Sequence changes in a computed minibinder against a human DNA repair protein

The target was methylated-DNA--protein-cysteine methyltransferase, a repair enzyme that removes alkyl groups from guanine by transferring them to one of its own cysteines. The sequence used may be one domain of it. The binder was a minibinder of 72 residues. All structures and binding outcomes described here were calculated, not measured, and would need to be confirmed by experiment.

Target sequence: MKHSGGRSSARSAVGTIRHGTGTSPLGPILVGVSEQGICGLFVLLDGSALHALGRLHRHYPGAELVEDQATVAALLPRVTDFLYGKDDCRDLPIDMTSGTPFQRRVWESLRNIPRGETRTYGEVAEAIGHPRAARAVGAACGINPVSLLVPCHRVVASGGSLGGYGWGLERKQALLDLERE
Starting binder sequence: EFLADEEFDKFFAFLRKNLKDKKDKERLEKIKKAFISARFDDKELQELEDLVKKNGIGDSEKFERYKEKFGF

The modelled site on the target combined helical residues, among them Arg55, Arg58, Arg135, Ala139 and Ile143, with loops around Arg132 and Gly164. It was therefore rich in positive charge, with small and nonpolar patches between the arginines. In the starting design, binder Phe35 and Ile36 packed against target Arg135, and Phe35 also touched Ala139, as did Phe40. Binder Ala38 lay on target Tyr121 and shared a backbone hydrogen bond with Gly164. Binder Asp42 and Glu49 formed salt bridges with target Arg55 and Arg58 respectively, while Gln46 hydrogen-bonded to Arg58. Each variant below was compared with the running best, which at first was this design.

1. The first variant carried the mutations glutamate 1 to lysine and leucine 3 to isoleucine. Its predicted binding was greatly reduced, and the running best was kept. Both original residues sat in the binder's leading loop and only grazed target Arg132. The variant itself had no reliable modelled placement. Lysine 1 probably did not help, since it put a positive charge where a negative one had faced an arginine.

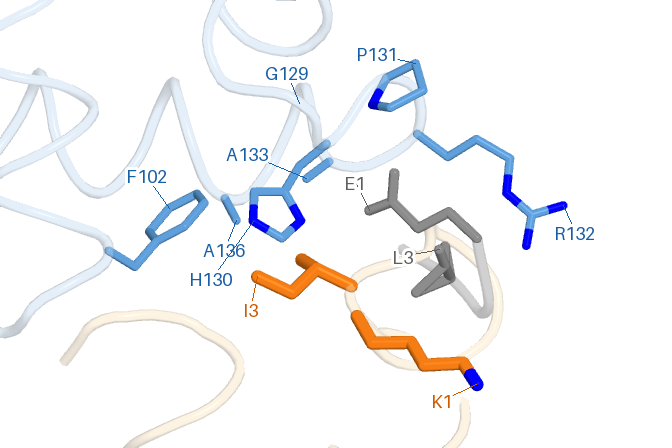
Leucine 3 to isoleucine and glutamate 1 to lysine, laid onto the earlier pose, with the old side chains gray, the new ones orange and target residues including Arg132 and His130 blue. Each close-up shows one of several predicted models, with close polar atoms joined by dashes; the text follows the consensus of the predictions, so the two can differ.

2. Alanine 4 to serine, arginine 39 to asparagine and glutamine 46 to lysine were combined next. The variant ranked lower than the running best, which stood. Binder Ala4 had grazed target Arg132, and Arg39 had grazed Gly163, Gly164 and Leu169. Gln46, on a helix, had both hydrogen-bonded to and packed on Arg58. No dependable pose was obtained, but a lysine at 46 would be expected to repel Arg58.

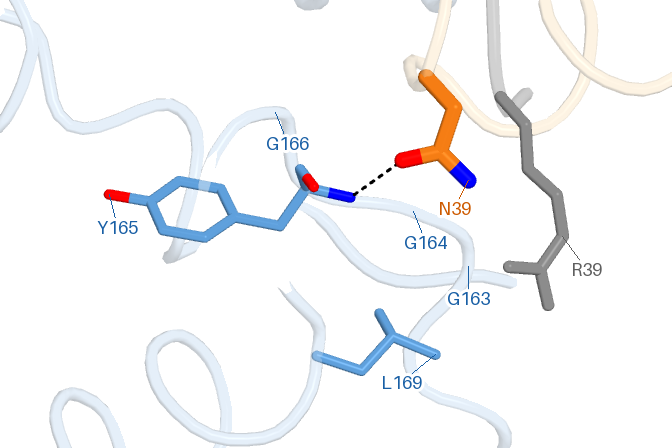
Arginine 39 to asparagine, near target Gly163, Gly164 and Leu169.

3. This variant joined glutamate 1 to methionine, isoleucine 36 to glutamine and alanine 38 to asparagine. The modelled interface deteriorated sharply, so nothing was carried forward. Binder Ile36 had packed on target Arg135, and Ala38 on Tyr121 beside its backbone hydrogen bond with Gly164. The new contacts could not be modelled with confidence. Asparagine, larger and more polar than alanine, may have suited the spot against Tyr121 poorly.

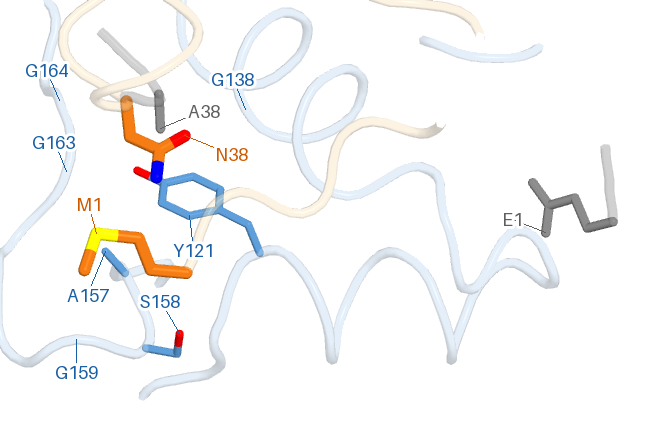
Alanine 38 to asparagine and glutamate 1 to methionine, laid onto the earlier pose, with target Tyr121 and Gly164 among the residues drawn.

4. Phenylalanine 2 to tyrosine, alanine 4 to isoleucine and phenylalanine 8 to glutamine came together. Predicted binding fell by a large margin, and the running best was unchanged. Binder Phe2 had made no steady contact, whereas Ala4 and Phe8 had lightly touched target Arg132 and Arg135. With no trustworthy pose, the three could not be separated. Glutamine 8 did replace a large nonpolar ring with a polar chain, which may have contributed.

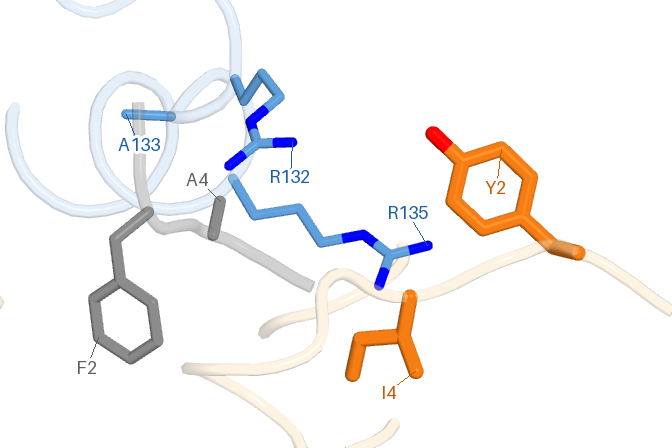
Phenylalanine 2 to tyrosine and alanine 4 to isoleucine, laid onto the earlier pose, near target Arg132, Ala133 and Arg135.

5. The mutations here were glutamate 1 to tyrosine, alanine 4 to leucine and phenylalanine 35 to leucine. The modelled interaction was weaker than that of the running best, which remained in place. Phe35, on the binder's second helix, had packed on target Arg135 and Ala139. The variant's own contacts were not resolved. Leucine is nonpolar but smaller than phenylalanine and not aromatic, so it probably covered Arg135 less well.

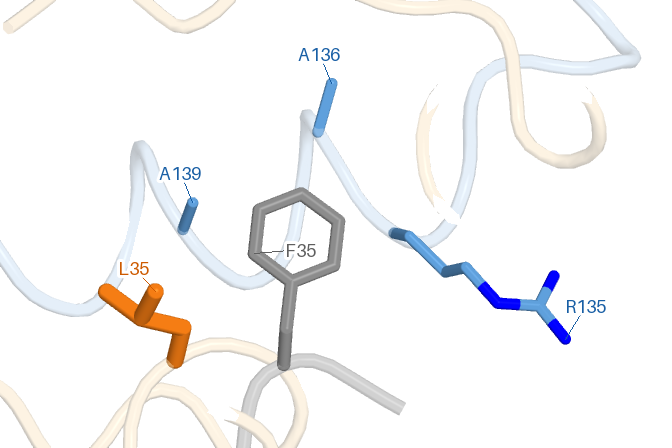
Phenylalanine 35 to leucine, facing target Arg135, Ala136 and Ala139.

6. Leucine 3 to lysine was paired with phenylalanine 8 to methionine. This variant also ranked lower, and neither mutation was retained. The binder's Leu3 had grazed target Arg132, and Phe8, on the first helix, had grazed Arg135. No firm placement emerged for the new side chains. Lysine 3 brought a positive charge towards an already positive surface, a likely disadvantage.

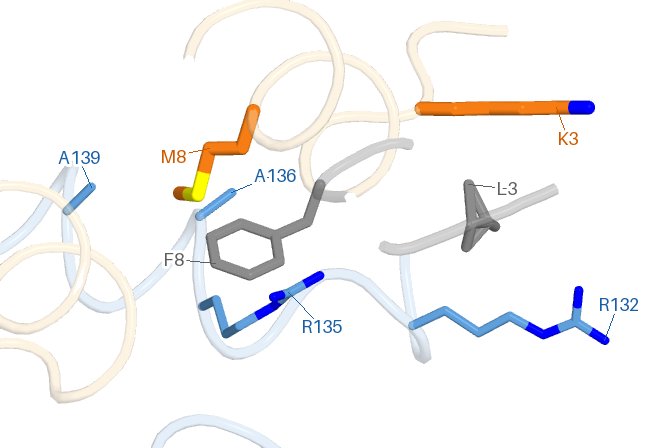
Phenylalanine 8 to methionine and leucine 3 to lysine, with target Arg132, Arg135, Ala136 and Ala139.

7. Isoleucine 36 to aspartate, serine 37 to asparagine and phenylalanine 70 to leucine were introduced at once. The modelled interface improved, and all three mutations entered the running best. Binder Asp36 still packed on target Arg135 and added a salt bridge to it, a plausible source of the gain because the charges are opposite. Asn37 merely grazed Gly163 and Gly164, and Leu70 lost a slight touch on Ala136. Elsewhere, binder Ala4 now packed on Arg132, Asp9 formed a salt bridge with Arg135, and the backbone of Asp5 hydrogen-bonded to Arg135. The separate contributions were not isolated.

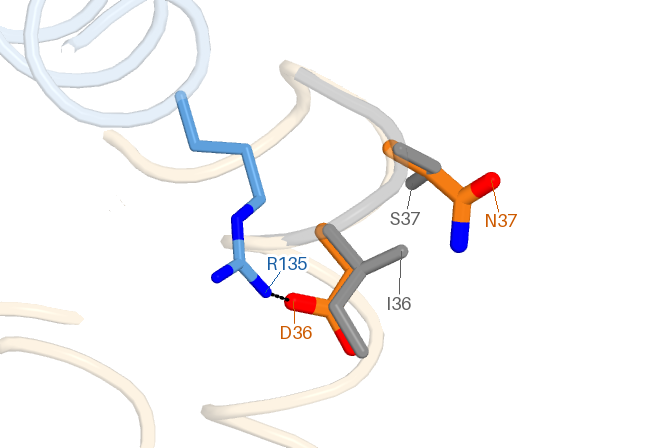
Isoleucine 36 to aspartate and serine 37 to asparagine, near target Arg135.

8. On this new running best, phenylalanine 35 was changed to arginine and phenylalanine 72 to leucine. Predicted binding was much reduced, and the variant was dropped. Phe35 had packed on target Arg135, Ala136 and Ala139, while Phe72, in the binder's final loop, had only brushed Arg7 and Thr100. The altered side chains had no reliable pose. Arginine 35 would place like charge against Arg135, which probably counted against it.

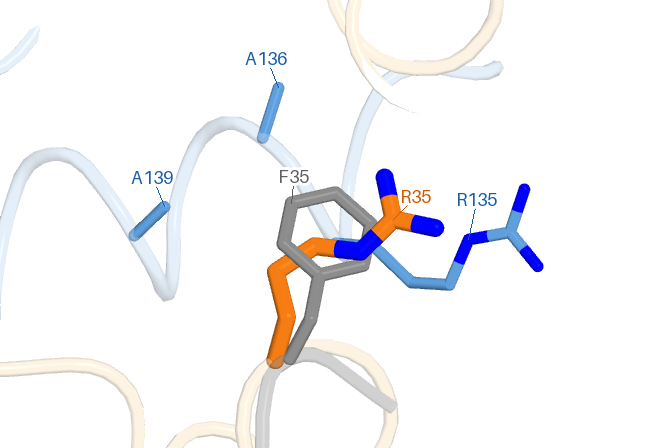
Phenylalanine 35 to arginine, beside target Arg135, Ala136 and Ala139.

9. Leucine 3 to methionine, phenylalanine 8 to valine and phenylalanine 40 to tyrosine were tested together. Predicted binding was essentially unchanged, and the running best was kept as it was. Leu3 had packed on target Phe102 and His130, but Met3 only grazed Arg132, Ala133 and Ala136. At position 8, packing moved from Ala136 to Arg135. Tyr40 held the same contacts with Ala139 and Ile143 as Phe40, perhaps because it kept the aromatic ring.

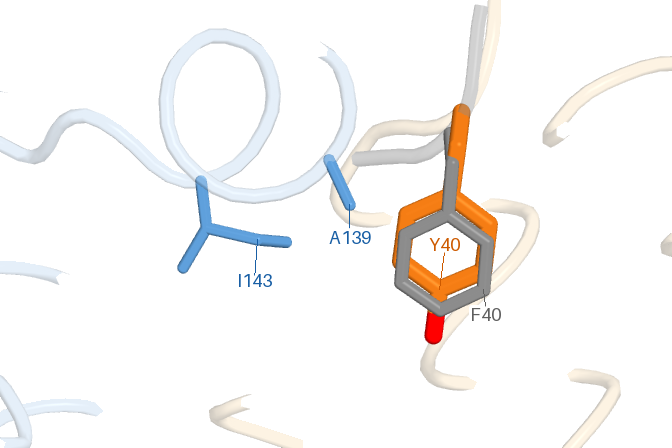
Phenylalanine 40 to tyrosine, against target Ala139 and Ile143.

10. Aspartate 36 to valine, glutamine 46 to alanine and glycine 71 to alanine made up this variant. The modelled interaction became far weaker, and none of the mutations was adopted. The running best had a salt bridge from Asp36 to target Arg135, a hydrogen bond from Gln46 to Arg58 and a backbone hydrogen bond from Gly71 to Thr100. The variant had no settled pose. Valine 36 and alanine 46 cannot supply those polar side-chain interactions, a likely part of the loss.

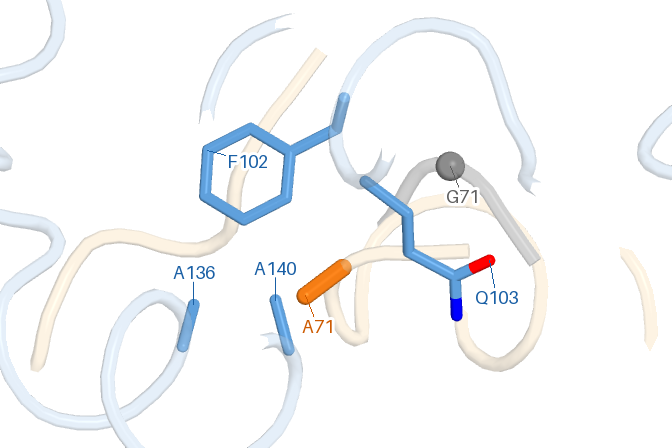
Glycine 71 to alanine, laid onto the earlier pose, near target Phe102, Gln103, Ala136 and Ala140.

11. Alanine 4 to glutamine, phenylalanine 40 to valine and glutamine 46 to glutamate followed. The variant ranked far lower, leaving the running best intact. Gln4 still packed on target Arg132, and Glu46 exchanged the hydrogen bond and packing at Arg58 for a salt bridge. Val40 kept Ala139 but lost Ile143, probably because its side chain is smaller. The whole pose also shifted, and binder Phe35 and Asp41 lost their packing on Arg135 and Gly142. The new salt bridge evidently did not compensate.

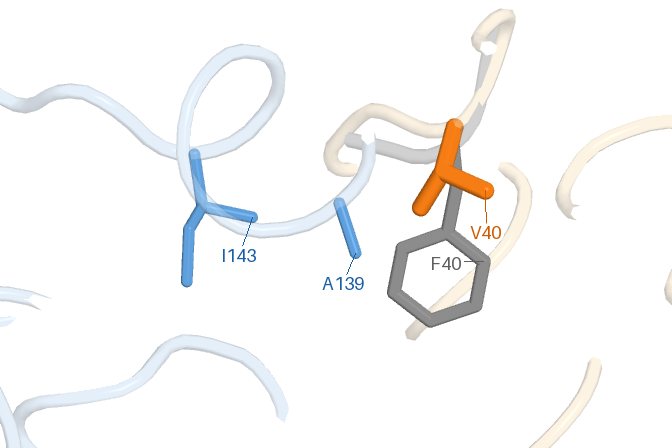
Phenylalanine 40 to valine, with target Ala139 and Ile143.

12. Leucine 3 to methionine was combined with alanine 4 to threonine. The modelled interface deteriorated, and the running best stood. Met3 gave up packing on target Phe102 and His130 for light touches on Ala133 and Ala136, and Thr4 only grazed Arg132 and Ala133. Binder Phe2 gained packing on Phe102 and Ala133, but Phe35 and Gln46 lost theirs on Arg135 and Arg58. Threonine's extra bulk may have disturbed the loop, although the pair was not separated.

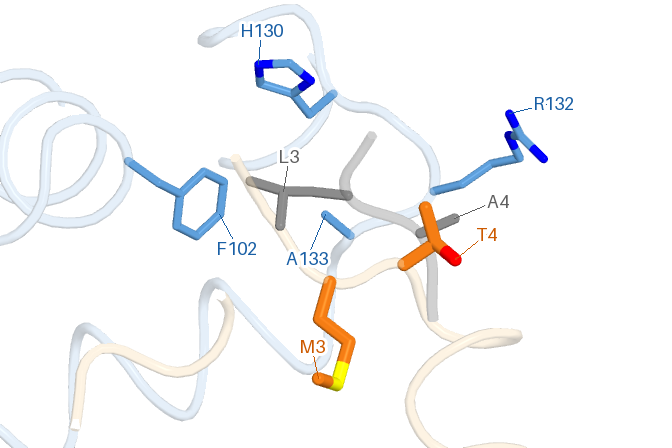
Leucine 3 to methionine and alanine 4 to threonine, near target Phe102, His130, Arg132 and Ala133.

13. Phenylalanine 2 to tyrosine was joined with leucine 3 to methionine. Predicted binding was improved, and both mutations were carried into the running best. Phe2 had made no steady contact; Tyr2 packed on target Pro131 and Arg132 and hydrogen-bonded to Arg132. Met3 kept Phe102 and His130, added Ala133, and gained a backbone hydrogen bond to His130. Asp5 exchanged its backbone hydrogen bond to Arg135 for a side-chain one to the backbone of Ala136. Tyrosine's hydroxyl, absent from phenylalanine, plausibly helped at Arg132, but neither mutation was tested alone here.

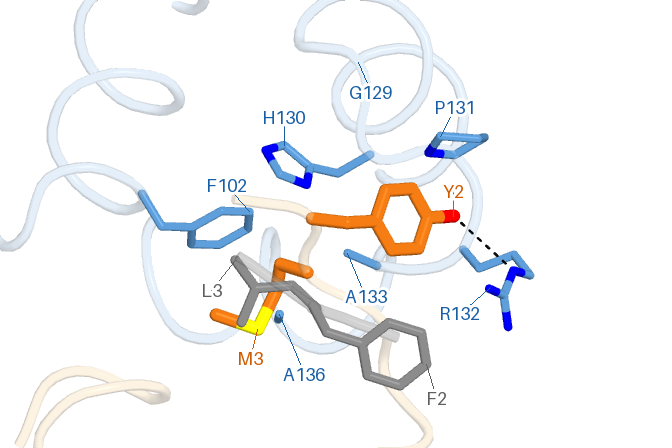
Leucine 3 to methionine and phenylalanine 2 to tyrosine, around target Phe102, His130, Pro131 and Arg132.

14. Arginine 39 to aspartate and aspartate 42 to proline were then made in the updated running best. The modelled interaction weakened greatly, and the variant was set aside. Binder Asp42 had formed salt bridges with target Arg55 and Arg58 and a hydrogen bond to His59; Pro42 packed on Ile143 instead. Asp39 merely grazed Tyr165 and Gly166. The pose shifted, and Met3 lost its contacts with His130. Losing the acid at 42 probably mattered, since proline carries no charge to pair with the arginines.

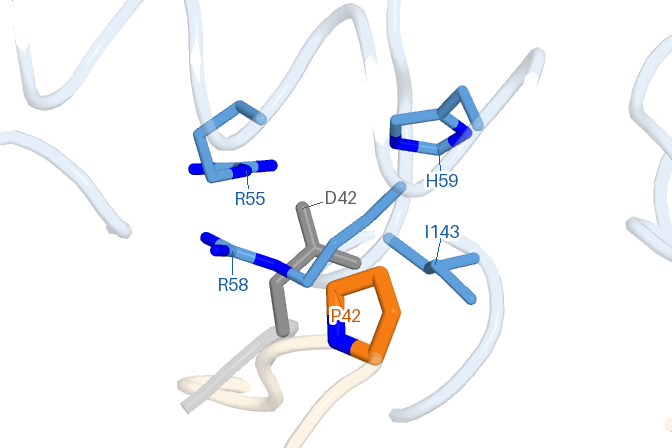
Aspartate 42 to proline, near target Arg55, Arg58, His59 and Ile143.

15. Alanine 4 to threonine, arginine 39 to aspartate and glutamate 68 to lysine formed this variant. It ranked far lower than the running best, which was retained. Thr4 only grazed target Arg132, where Ala4 had packed, while Asp39 packed on Gly164. Position 68 made no steady contact before or after. Tyr2 moved from its hydrogen bond with Arg132 to one with His130, and Met3 lost Phe102 and its backbone hydrogen bond to His130. These rearrangements do not fully explain so large a drop.

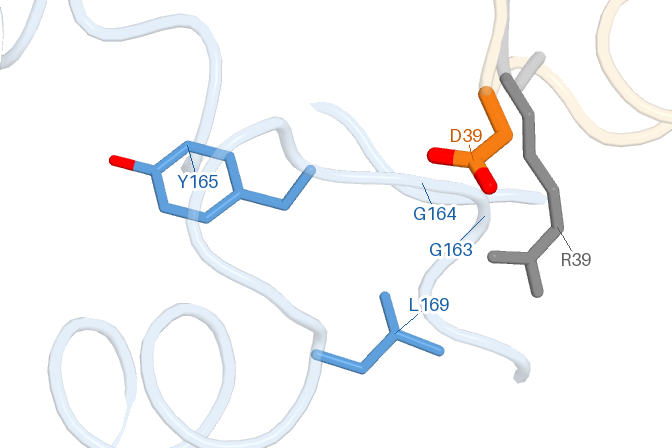
Arginine 39 to aspartate, near target Gly163, Gly164, Tyr165 and Leu169.

The overall best design was therefore the variant of paragraph 13, which differed from the start by Tyr2, Met3, Asp36, Asn37 and Leu70. It ranked far higher than the starting design, and its interface was modelled with confidence.

Final binder sequence: EYMADEEFDKFFAFLRKNLKDKKDKERLEKIKKAFDNARFDDKELQELEDLVKKNGIGDSEKFERYKEKLGF

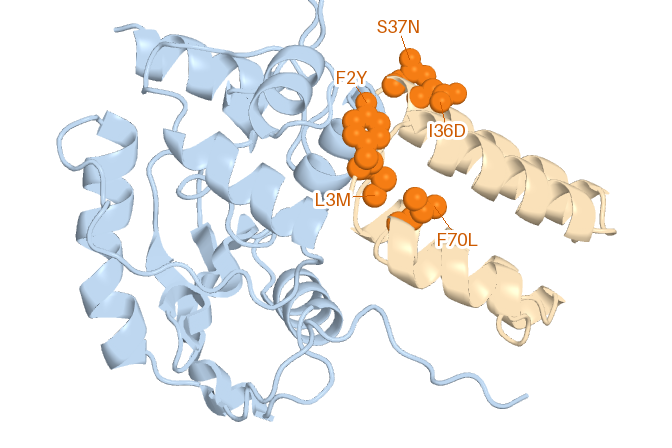
The whole final complex, with the target pale blue, the binder pale orange and the side chains that differ from the start shown as orange spheres.

The predictions favored a binder that answered this target's arginines with acids and covered the surface between them with nonpolar side chains. Asp36 and Asp9 paired with target Arg135, Glu6 with Arg132, Asp42 with Arg55 and Arg58, and Glu49 with Arg58. Neutral replacements at 36 and 42 appeared only in weaker variants. Position 35 favored phenylalanine over leucine or arginine, and position 40 an aromatic ring over valine. In the leading loop, Tyr2 and Met3 did well together, but each also appeared in losing combinations. Alanine was the safest choice at 4 and 38, as was glutamine at 46, where even glutamate, despite its salt bridge, came in a much weaker variant. Added positive charge facing Arg58, Arg132 or Arg135 is best avoided. Most mutations were tested in company, so the lessons for single positions remain tentative.